Designing a minibinder against a family 2 glycosyltransferase

The target was a glycosyltransferase family 2 protein from Eubacteriales.

Target sequence: MSISLCMIVKNEEENLTRCLNSVKDLVSEIILVDTGSTDRTVSIARDFGASFFSYRWNDSFSDARNYALSKAAGSWILVMDADEELEPEDRSALIALAREEDGASEVFCGKTLCYSGDRADCCNLLVTMNVRLIRNGKGYRYVGRVHEQLSGPEGPPRMTASGIRFYHYGYLSSQIEKKRSTGAISP

Starting binder sequence: EFYFLDLIFYKNGNGIEIIVFSERDDKGKVHVKLIIKKDGKSFFFEFELTEEEFDIFYEELKRRLLQ

In silico complex, binder last:
């Protein structure tokens, strides 16, 4: 039983350490696919011992994510973005999902908590459900160029809700302004 | 029991809640249910989008709600 972290990344020097620290003790490998970083992203990845791959950006998030999945050797694939952080209290629950060997559930979703504005007053909260844990070697792959969705070998996958929480920092005012100037998110 | 489900919950400090459910059918259409709650009133909308239209709708809605 092993978990491979798969991540695509571009210019995330301010977020990547927090992301990787949240999961480094529960994953057996870290796979990072870089689509054109010009900051310290690569050196941070190296410090964490990540398996680092360069990928020529072709305007497809699905293609980049599938490239990352193709490098995974673990029994399960954990999918996160560099500006996310696993809730520390949910680490044991994530490990427990990856230890269940009965084969009933092969894709788990988690809650993504997106904060905006000044965070301190928490006035605005968006919660989405996102695929987080995927059984490796079952033919799961992403489809769609912009809003990528997971697809299985027999069509749409069966997804199981897990309640595992991930914080997303890319919509804070400072993060949005930086990402718009670099083209990391759409206007 | 669903093929896909994209789910948004939004809540702000001014008593606005927005809930979006969406589901792709076997013809490649995305069925959307949108619920807006404000001041004890609920408004319901249902519509179909192509996958491309849904991508635009979903990402623009997220962007606007997070501003």
């Amino acid at each position: 039983m092993s978990i491979s972290l798969c991540m695509i990344v571009k210019n995330e020097e301010e977020n990547l350490t927090r992301c990787l620290n949240s999961v480094k003790d529960l994953v057996s490998e870290i796979i990072l696919v870089d689509t054109g970083s010009t900051d310290r992203t690569v050196s941070i990845a190296r410090d964490f011992g990540a398996s680092f791959f360069s990928y020529r950006w072709n305007d497809s998030f699905s293609d980049a994510r599938n490239y990352a999945l193709s490098k995974a050797a673990g029994s399960w694939i954990l999918v996160m973005d560099a500006d996310e952080e696993l809730e520390p209290e949910d680490r044991s629950a994530l490990i427990a999902l990856a230890r269940e060997e009965d084969g009933a559930s092969e894709v788990f979703c988690g809650k993504t908590l997106c904060y905006s504005g000044d965070r301190a007053d928490c006035c605005n909260l968006l919660v989405t459900m996102n695929v987080r844990l995927i059984r490796n070697g079952k033919g799961y792959r992403y489809v769609g160029r912009v809003h990528e969705q997971l697809s299985g070998p027999e069509g749409p996958p069966r997804m199981t809700a897990s309640g595992i929480r991930f914080y997303h920092y890319g919509y804070l005012s400072s993060q949005i302004e930086k990402k718009r100037s670099t083209g990391a998110i759409s206007p | 029991e669903f093929y896909f489900l994209d789910l948004i919950f939004y809540k702000n400090g001014n008593g606005i809640e927005i809930i979006v459910f969406s589901e792709r059918d076997d013809k490649g259409k995305v069925h959307v249910k949108l619920i807006i709650k404000k001041d004890g009133k609920s408004f319901f909308f249902e519509f179909e989008l192509t996958e491309e239209e849904f991508d635009i709708f979903y990402e623009e809605l997220k962007r606007r709600l997070l501003q």

Every structure and change in binding described here was predicted by a computer model, and none was measured.

The first round made the binder mutations Y3A and K11Y in its first strand and D55S in its helix. The old residues had no assignable contacts, because the starting binder could not be placed reliably on the target. The combination was predicted to be harmful. Its placement was also uncertain, leaving no contacts to explain why.

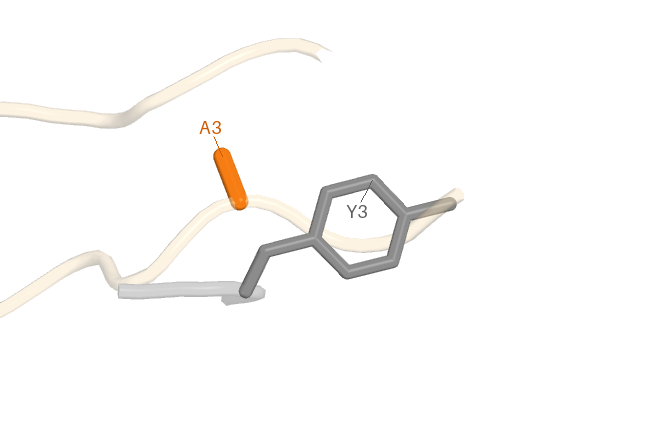
Y3A, with the old binder laid onto the new pose, the old side chain gray and the new one orange; target residues, blue in close-ups, are too distant to appear. Throughout, dashed lines are the polar contacts of just the one model drawn; only those that persist from model to model count as bonds in the text.

Round two tried Y3R and D55E on the same unplaced start. This pair was predicted to be harmless, but gained nothing and was dropped. R3 grazed the target's P156 and P157, while E55 rested against target V146 and hydrogen-bonded to H147.

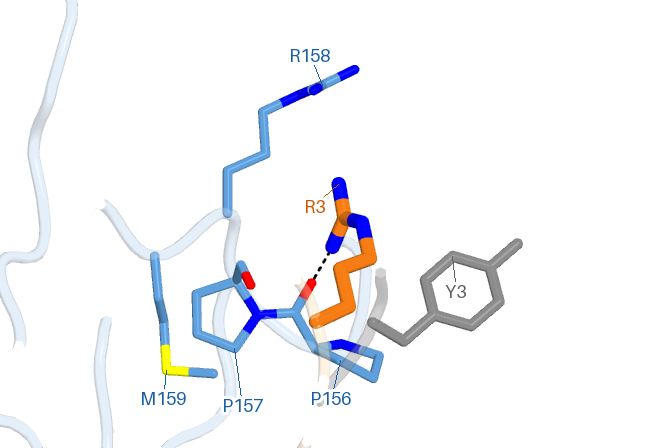
Y3R, with target residues P156 to M159.

Round three paired K11Y in the strand with Y58F in the helix, again with no known contacts beforehand. The prediction was that they were harmful. No dependable pose emerged to suggest a reason.

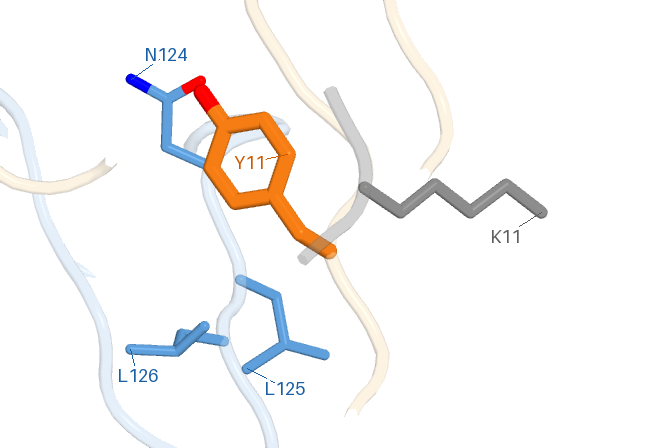
K11Y, with target N124, L125 and L126.

In round four, the unplaced start received D6E in the strand and R63M in the helix. They came out as harmless in the prediction, and the start remained the running best. E6 only brushed target M129 and H147, and M63 target R180, perhaps too lightly to matter.

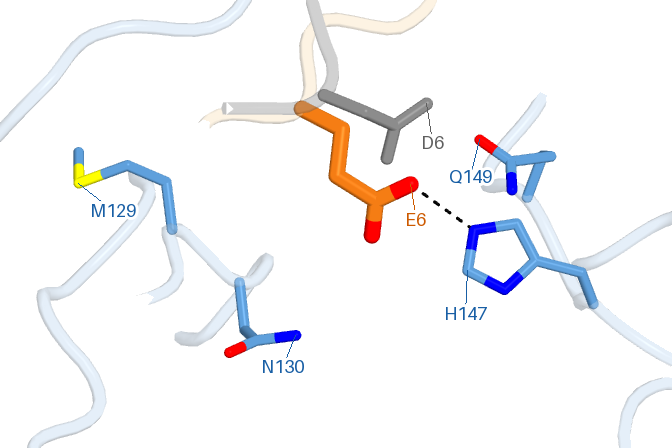
D6E, with target M129, N130, H147 and Q149.

Round five combined L7W and I8L in the strand with D55E, all at positions without established partners. The set was predicted to be helpful and became the running best. W7 lay against target V127, T128 and M129, its backbone hydrogen-bonded to that of M129. L8 met target L126 and T128, and E55 met H147. The broad indole and neighboring leucine plausibly settled the binder along this largely hydrophobic target strand, though no mutation was tested alone.

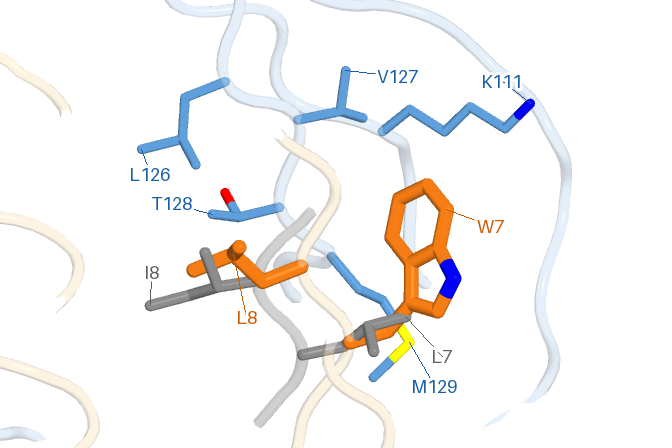
L7W and I8L, with target K111 and L126 to M129.

Round six brought K11R and, near the helix's end, L66Q. K11 had shared a backbone hydrogen bond with target L125, and L66 had leaned on target L126 and Y171. Predicted to be helpful, both were carried forward. R11 kept the bond and also packed against L125, while Q66 retained L126. Arginine's long side chain may have supplied useful extra surface.

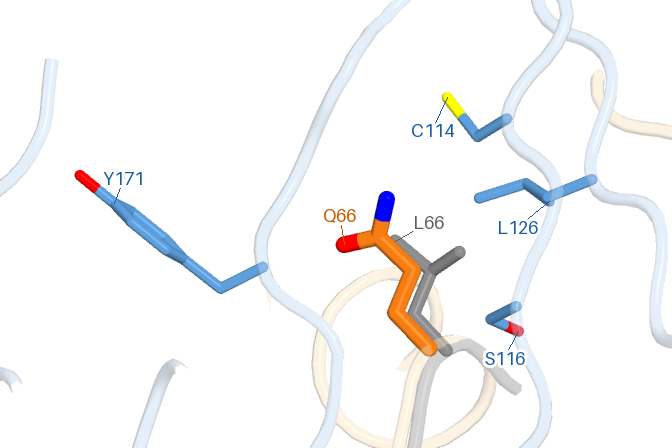
L66Q, with target C114, S116, L126 and Y171.

Round seven tried L8D, Y10L and the helix mutation L65W. L8 and Y10 had both pressed on target L126, Y10 also on N124, while L65 skimmed target S116 and L126. The model predicted these to be very harmful, and could no longer place the binder. Putting a charge against a leucine was probably costly, although the other mutations could share the blame.

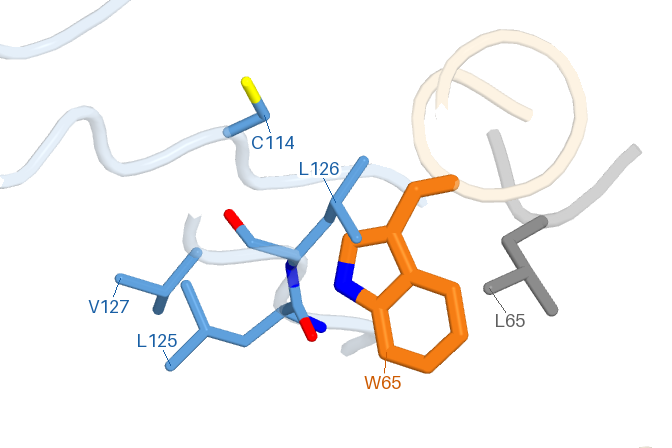
L65W, laid onto the earlier design's pose, with target C114 and L125 to V127.

Next, round eight made F2L, R11E and Q67N. F2 and R11 had each combined packing with a backbone bond, to target M129's neighbor at the site, M159, and to L125 respectively, while the terminal Q67 grazed target N124. The trio was predicted to be harmless and was not kept. Positions 2 and 67 lost their contacts, but E11 preserved the backbone bond, which suggests that strand pairing could survive a charge reversal there.

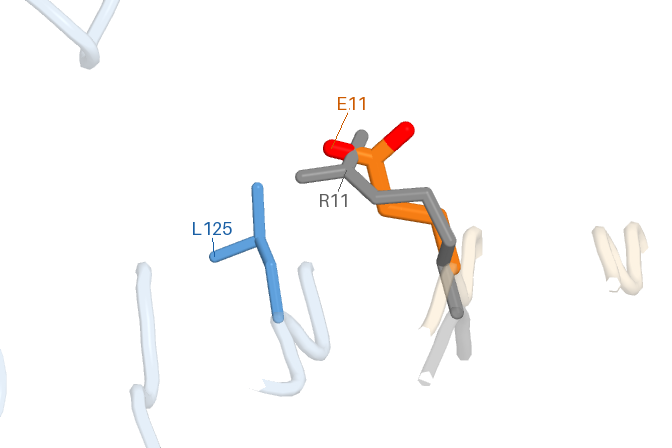
R11E, with target L125.

Round nine introduced Y10Q and L65F, where Y10 had covered target N124 and L126, and L65 had just reached S116 and L126. This was predicted to be severely harmful, and the pose became uncertain. As in round seven, losing the tyrosine ring or crowding position 65 could have been responsible.

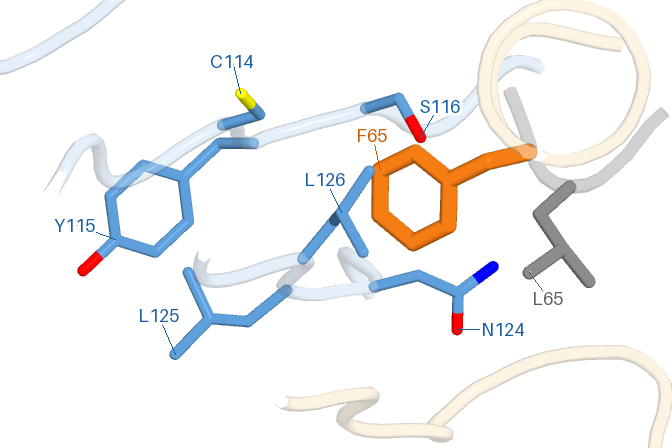
L65F, with target C114 to S116 and N124 to L126.

Round ten made two strand mutations, L5Y and F9Y. L5 had no lasting partner, whereas F9 lay against target V127 and bonded to its backbone. The pair was predicted to be helpful and entered the running best. Y9 kept those contacts, and Y5 reached target H147 and Q149. The binder shifted, bringing its E52 onto target V146 and its F54 onto H147, while its E55 replaced E59 in hydrogen-bonding to H147. This wider footprint may explain the gain.

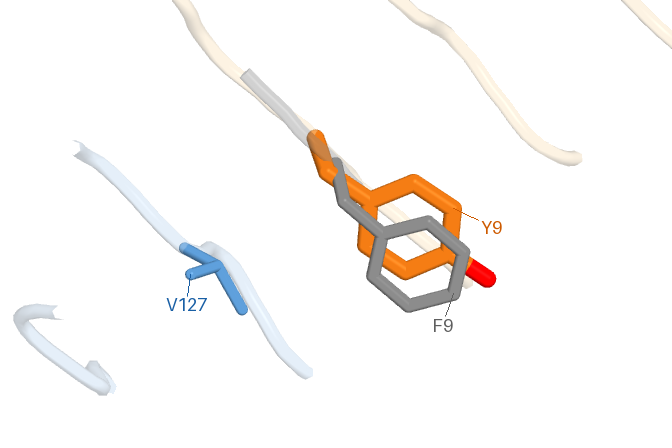
F9Y, with target V127.

In round eleven came R11G, K62D and Q66E. R11 had held target L125; from the helix, K62 and Q66 had touched target L126, and Q66 also Y171. Together they were predicted to be strongly harmful, with no reliable placement. Glycine may have loosened the strand, and two acids probably suited the hydrophobic L126 poorly.

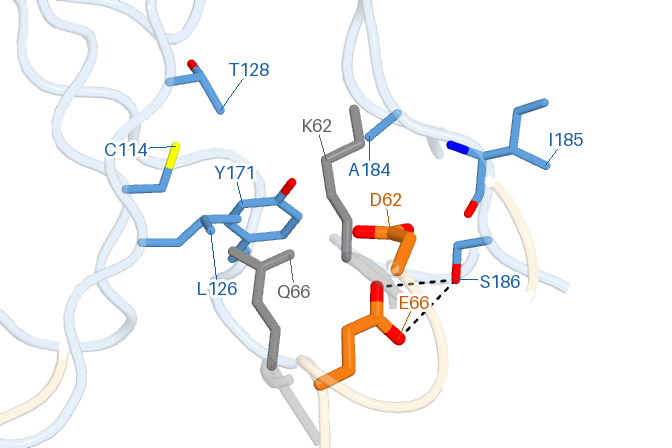
Q66E and K62D, with target residues including L126, T128 and Y171.

Round twelve tested L8I and K62A, replacing two residues that sat against target L126. The predicted effect was very harmful. Both replacements only skimmed L126, and the binder moved, losing contacts that included its Y5 with target H147. Isoleucine branches closer to the backbone and alanine lacks lysine's reach, so either could have spoiled the fit.

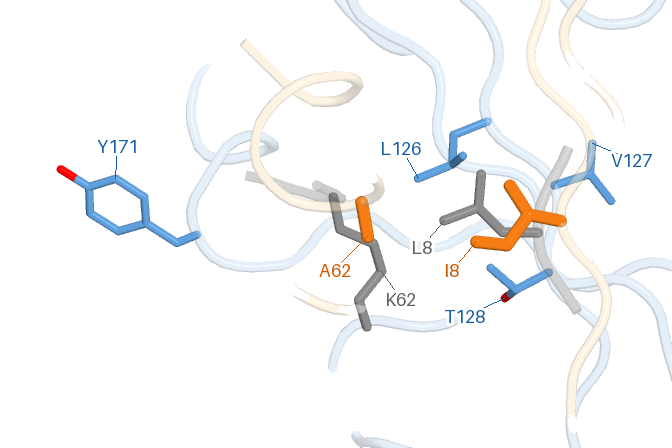
L8I and K62A, with target L126 to T128 and Y171.

Round thirteen made F2K and the helix mutations E51A and E55N. F2 by now had no stable partner, E51 grazed target V146, and E55 packed against V146 and H147, hydrogen-bonding to the latter. These were predicted to be helpful and were kept. K2 and A51 made no lasting contact, and N55 brushed target Q149. In a shifted pose, binder Y3 left target P156 to pack and hydrogen-bond with R158, and binder F4 gained target A161, while Y5 lost its packing. The benefit may have come from this repositioning.

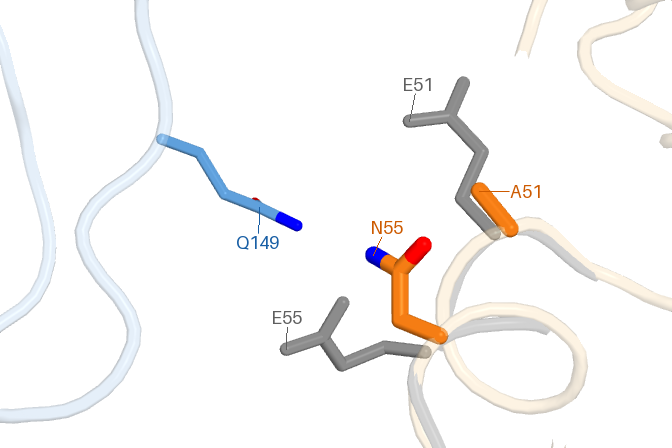
E55N and E51A, with the old binder laid onto the new pose and target Q149 drawn.

Round fourteen placed I19N and L34M in the second and third strands, where neither old residue steadily touched the target. They were predicted to be harmful. The new residues also stayed off the target, but binder F4 lost target A161. A polar asparagine might have disturbed the binder's own core.

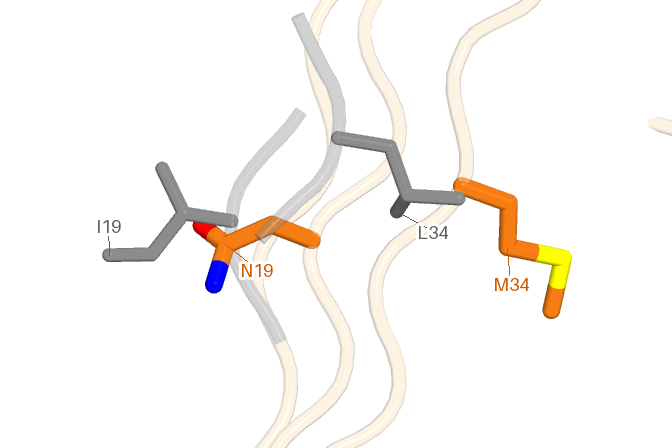
I19N and L34M, with no target residue near enough to draw.

Round fifteen joined Y3H to the loop mutation G13A. Y3 had engaged target R158, and G13 lightly touched N124. The prediction marked this pair as harmful. A13 made a backbone hydrogen bond to target N124, and binder N12 and N55 gained contacts, but H3 lost R158, which perhaps outweighed those additions.

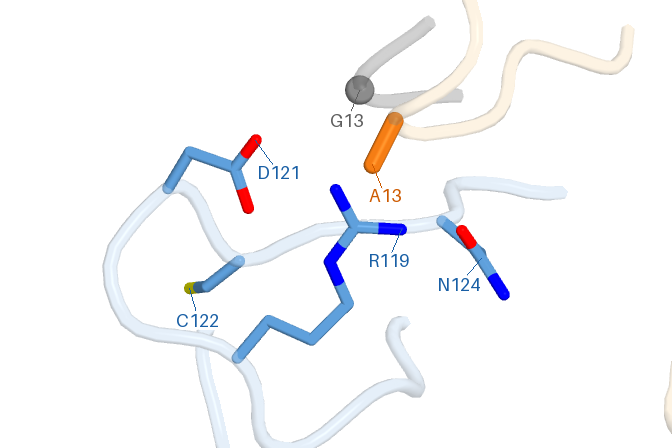
G13A, with target R119, D121, C122 and N124.

Round sixteen paired Y3H with D6G, starting again from Y3 against target R158, with D6 grazing target M129. This combination was predicted to be helpful and became the running best. H3 kept both packing and hydrogen bonding with R158, and binder N55 bonded to target Q149, although W7 lost target K111. G6 had no steady contact. Removing the aspartate may have let the strand settle, since histidine's effect appeared to depend on its company.

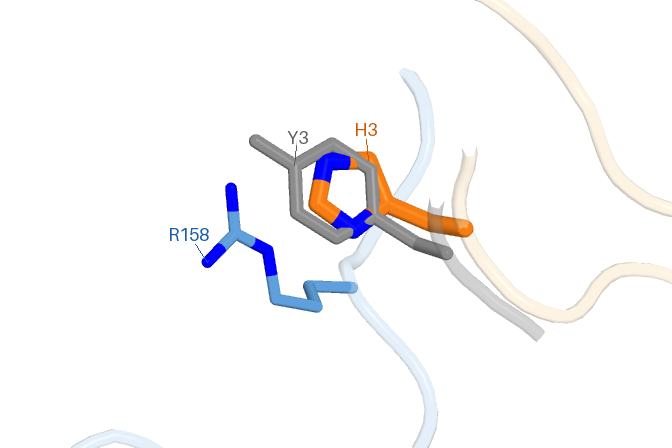
Y3H, with target R158.

Round seventeen tried G13A, S22A and Y58F. G13 had brushed target C122 and N124, Y58 had brushed target T128 and M129, and S22 in the second strand had no partner. Predicted to be harmless, they left the running best unchanged. A13 met target C123 and bonded to N124, while A22 and F58 made no lasting contact, so small gains and losses may have cancelled.

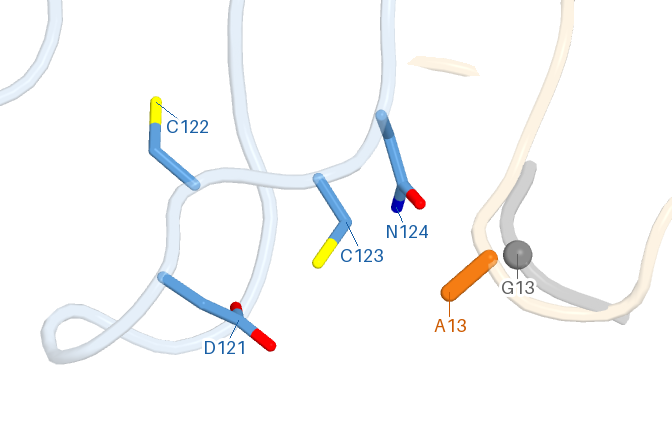
G13A, with target D121 to N124.

Round eighteen made Y5F, L8Y and Y9L. Y5 had skimmed target Q149 and M159, L8 had nestled against target L126 and T128, and Y9 had paired with target V127. The set was predicted to be highly harmful, and no trustworthy pose remained. Tyrosine may have been too bulky at position 8, though its effect was not isolated.

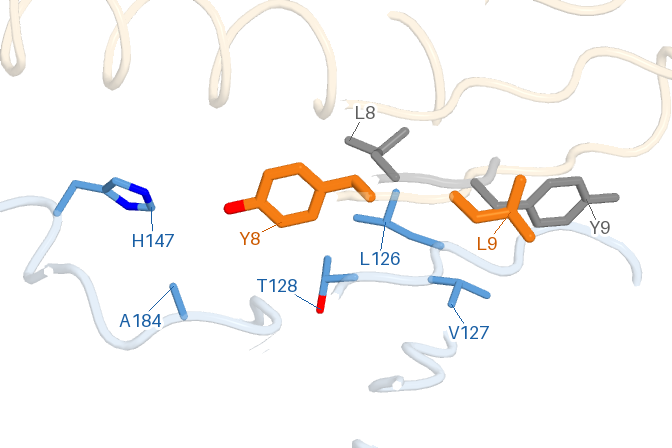
L8Y and Y9L, with target L126 to T128, H147 and A184.

The overall best came from round sixteen and was predicted to bind far better than the start. It carried F2K, Y3H, L5Y, D6G, L7W, I8L, F9Y, K11R, E51A, D55N and L66Q.

Final binder sequence: EKHFYGWLYYRNGNGIEIIVFSERDDKGKVHVKLIIKKDGKSFFFEFELTAEEFNIFYEELKRRLQQ

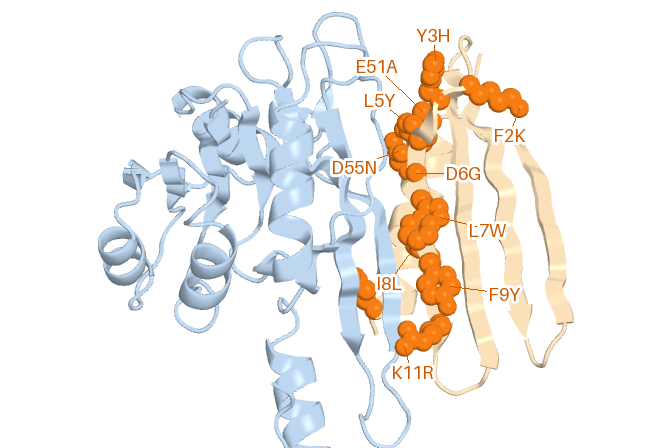
The final complex, with the target pale blue, the binder pale orange and side chains that differ from the start as orange spheres.

So what did this target want? The predictions favored a binder strand paired with target L125 to M129, through backbone bonds from binder positions 7, 9 and 11. They favored aromatic rings at 7 and 9 over target V127, leucine at 8 and tyrosine at 10 against target L126, and a long arginine at 11 beside target L125. Farther along, they favored a hydrogen-bonding ring at 3 for target R158, with the hydrophobic F4 against target C109, M129 and M159.

Polar binder side chains completed the modelled interface: R24 on target P156, N55 bonded to Q149, E59 on H147, K62 on T128 and Q66 on L126. The predictions argued against acids near target L126, replacing binder L8, shortening K62, or trading away Y10 while enlarging L65, although each of those warnings came from mutations made in combination.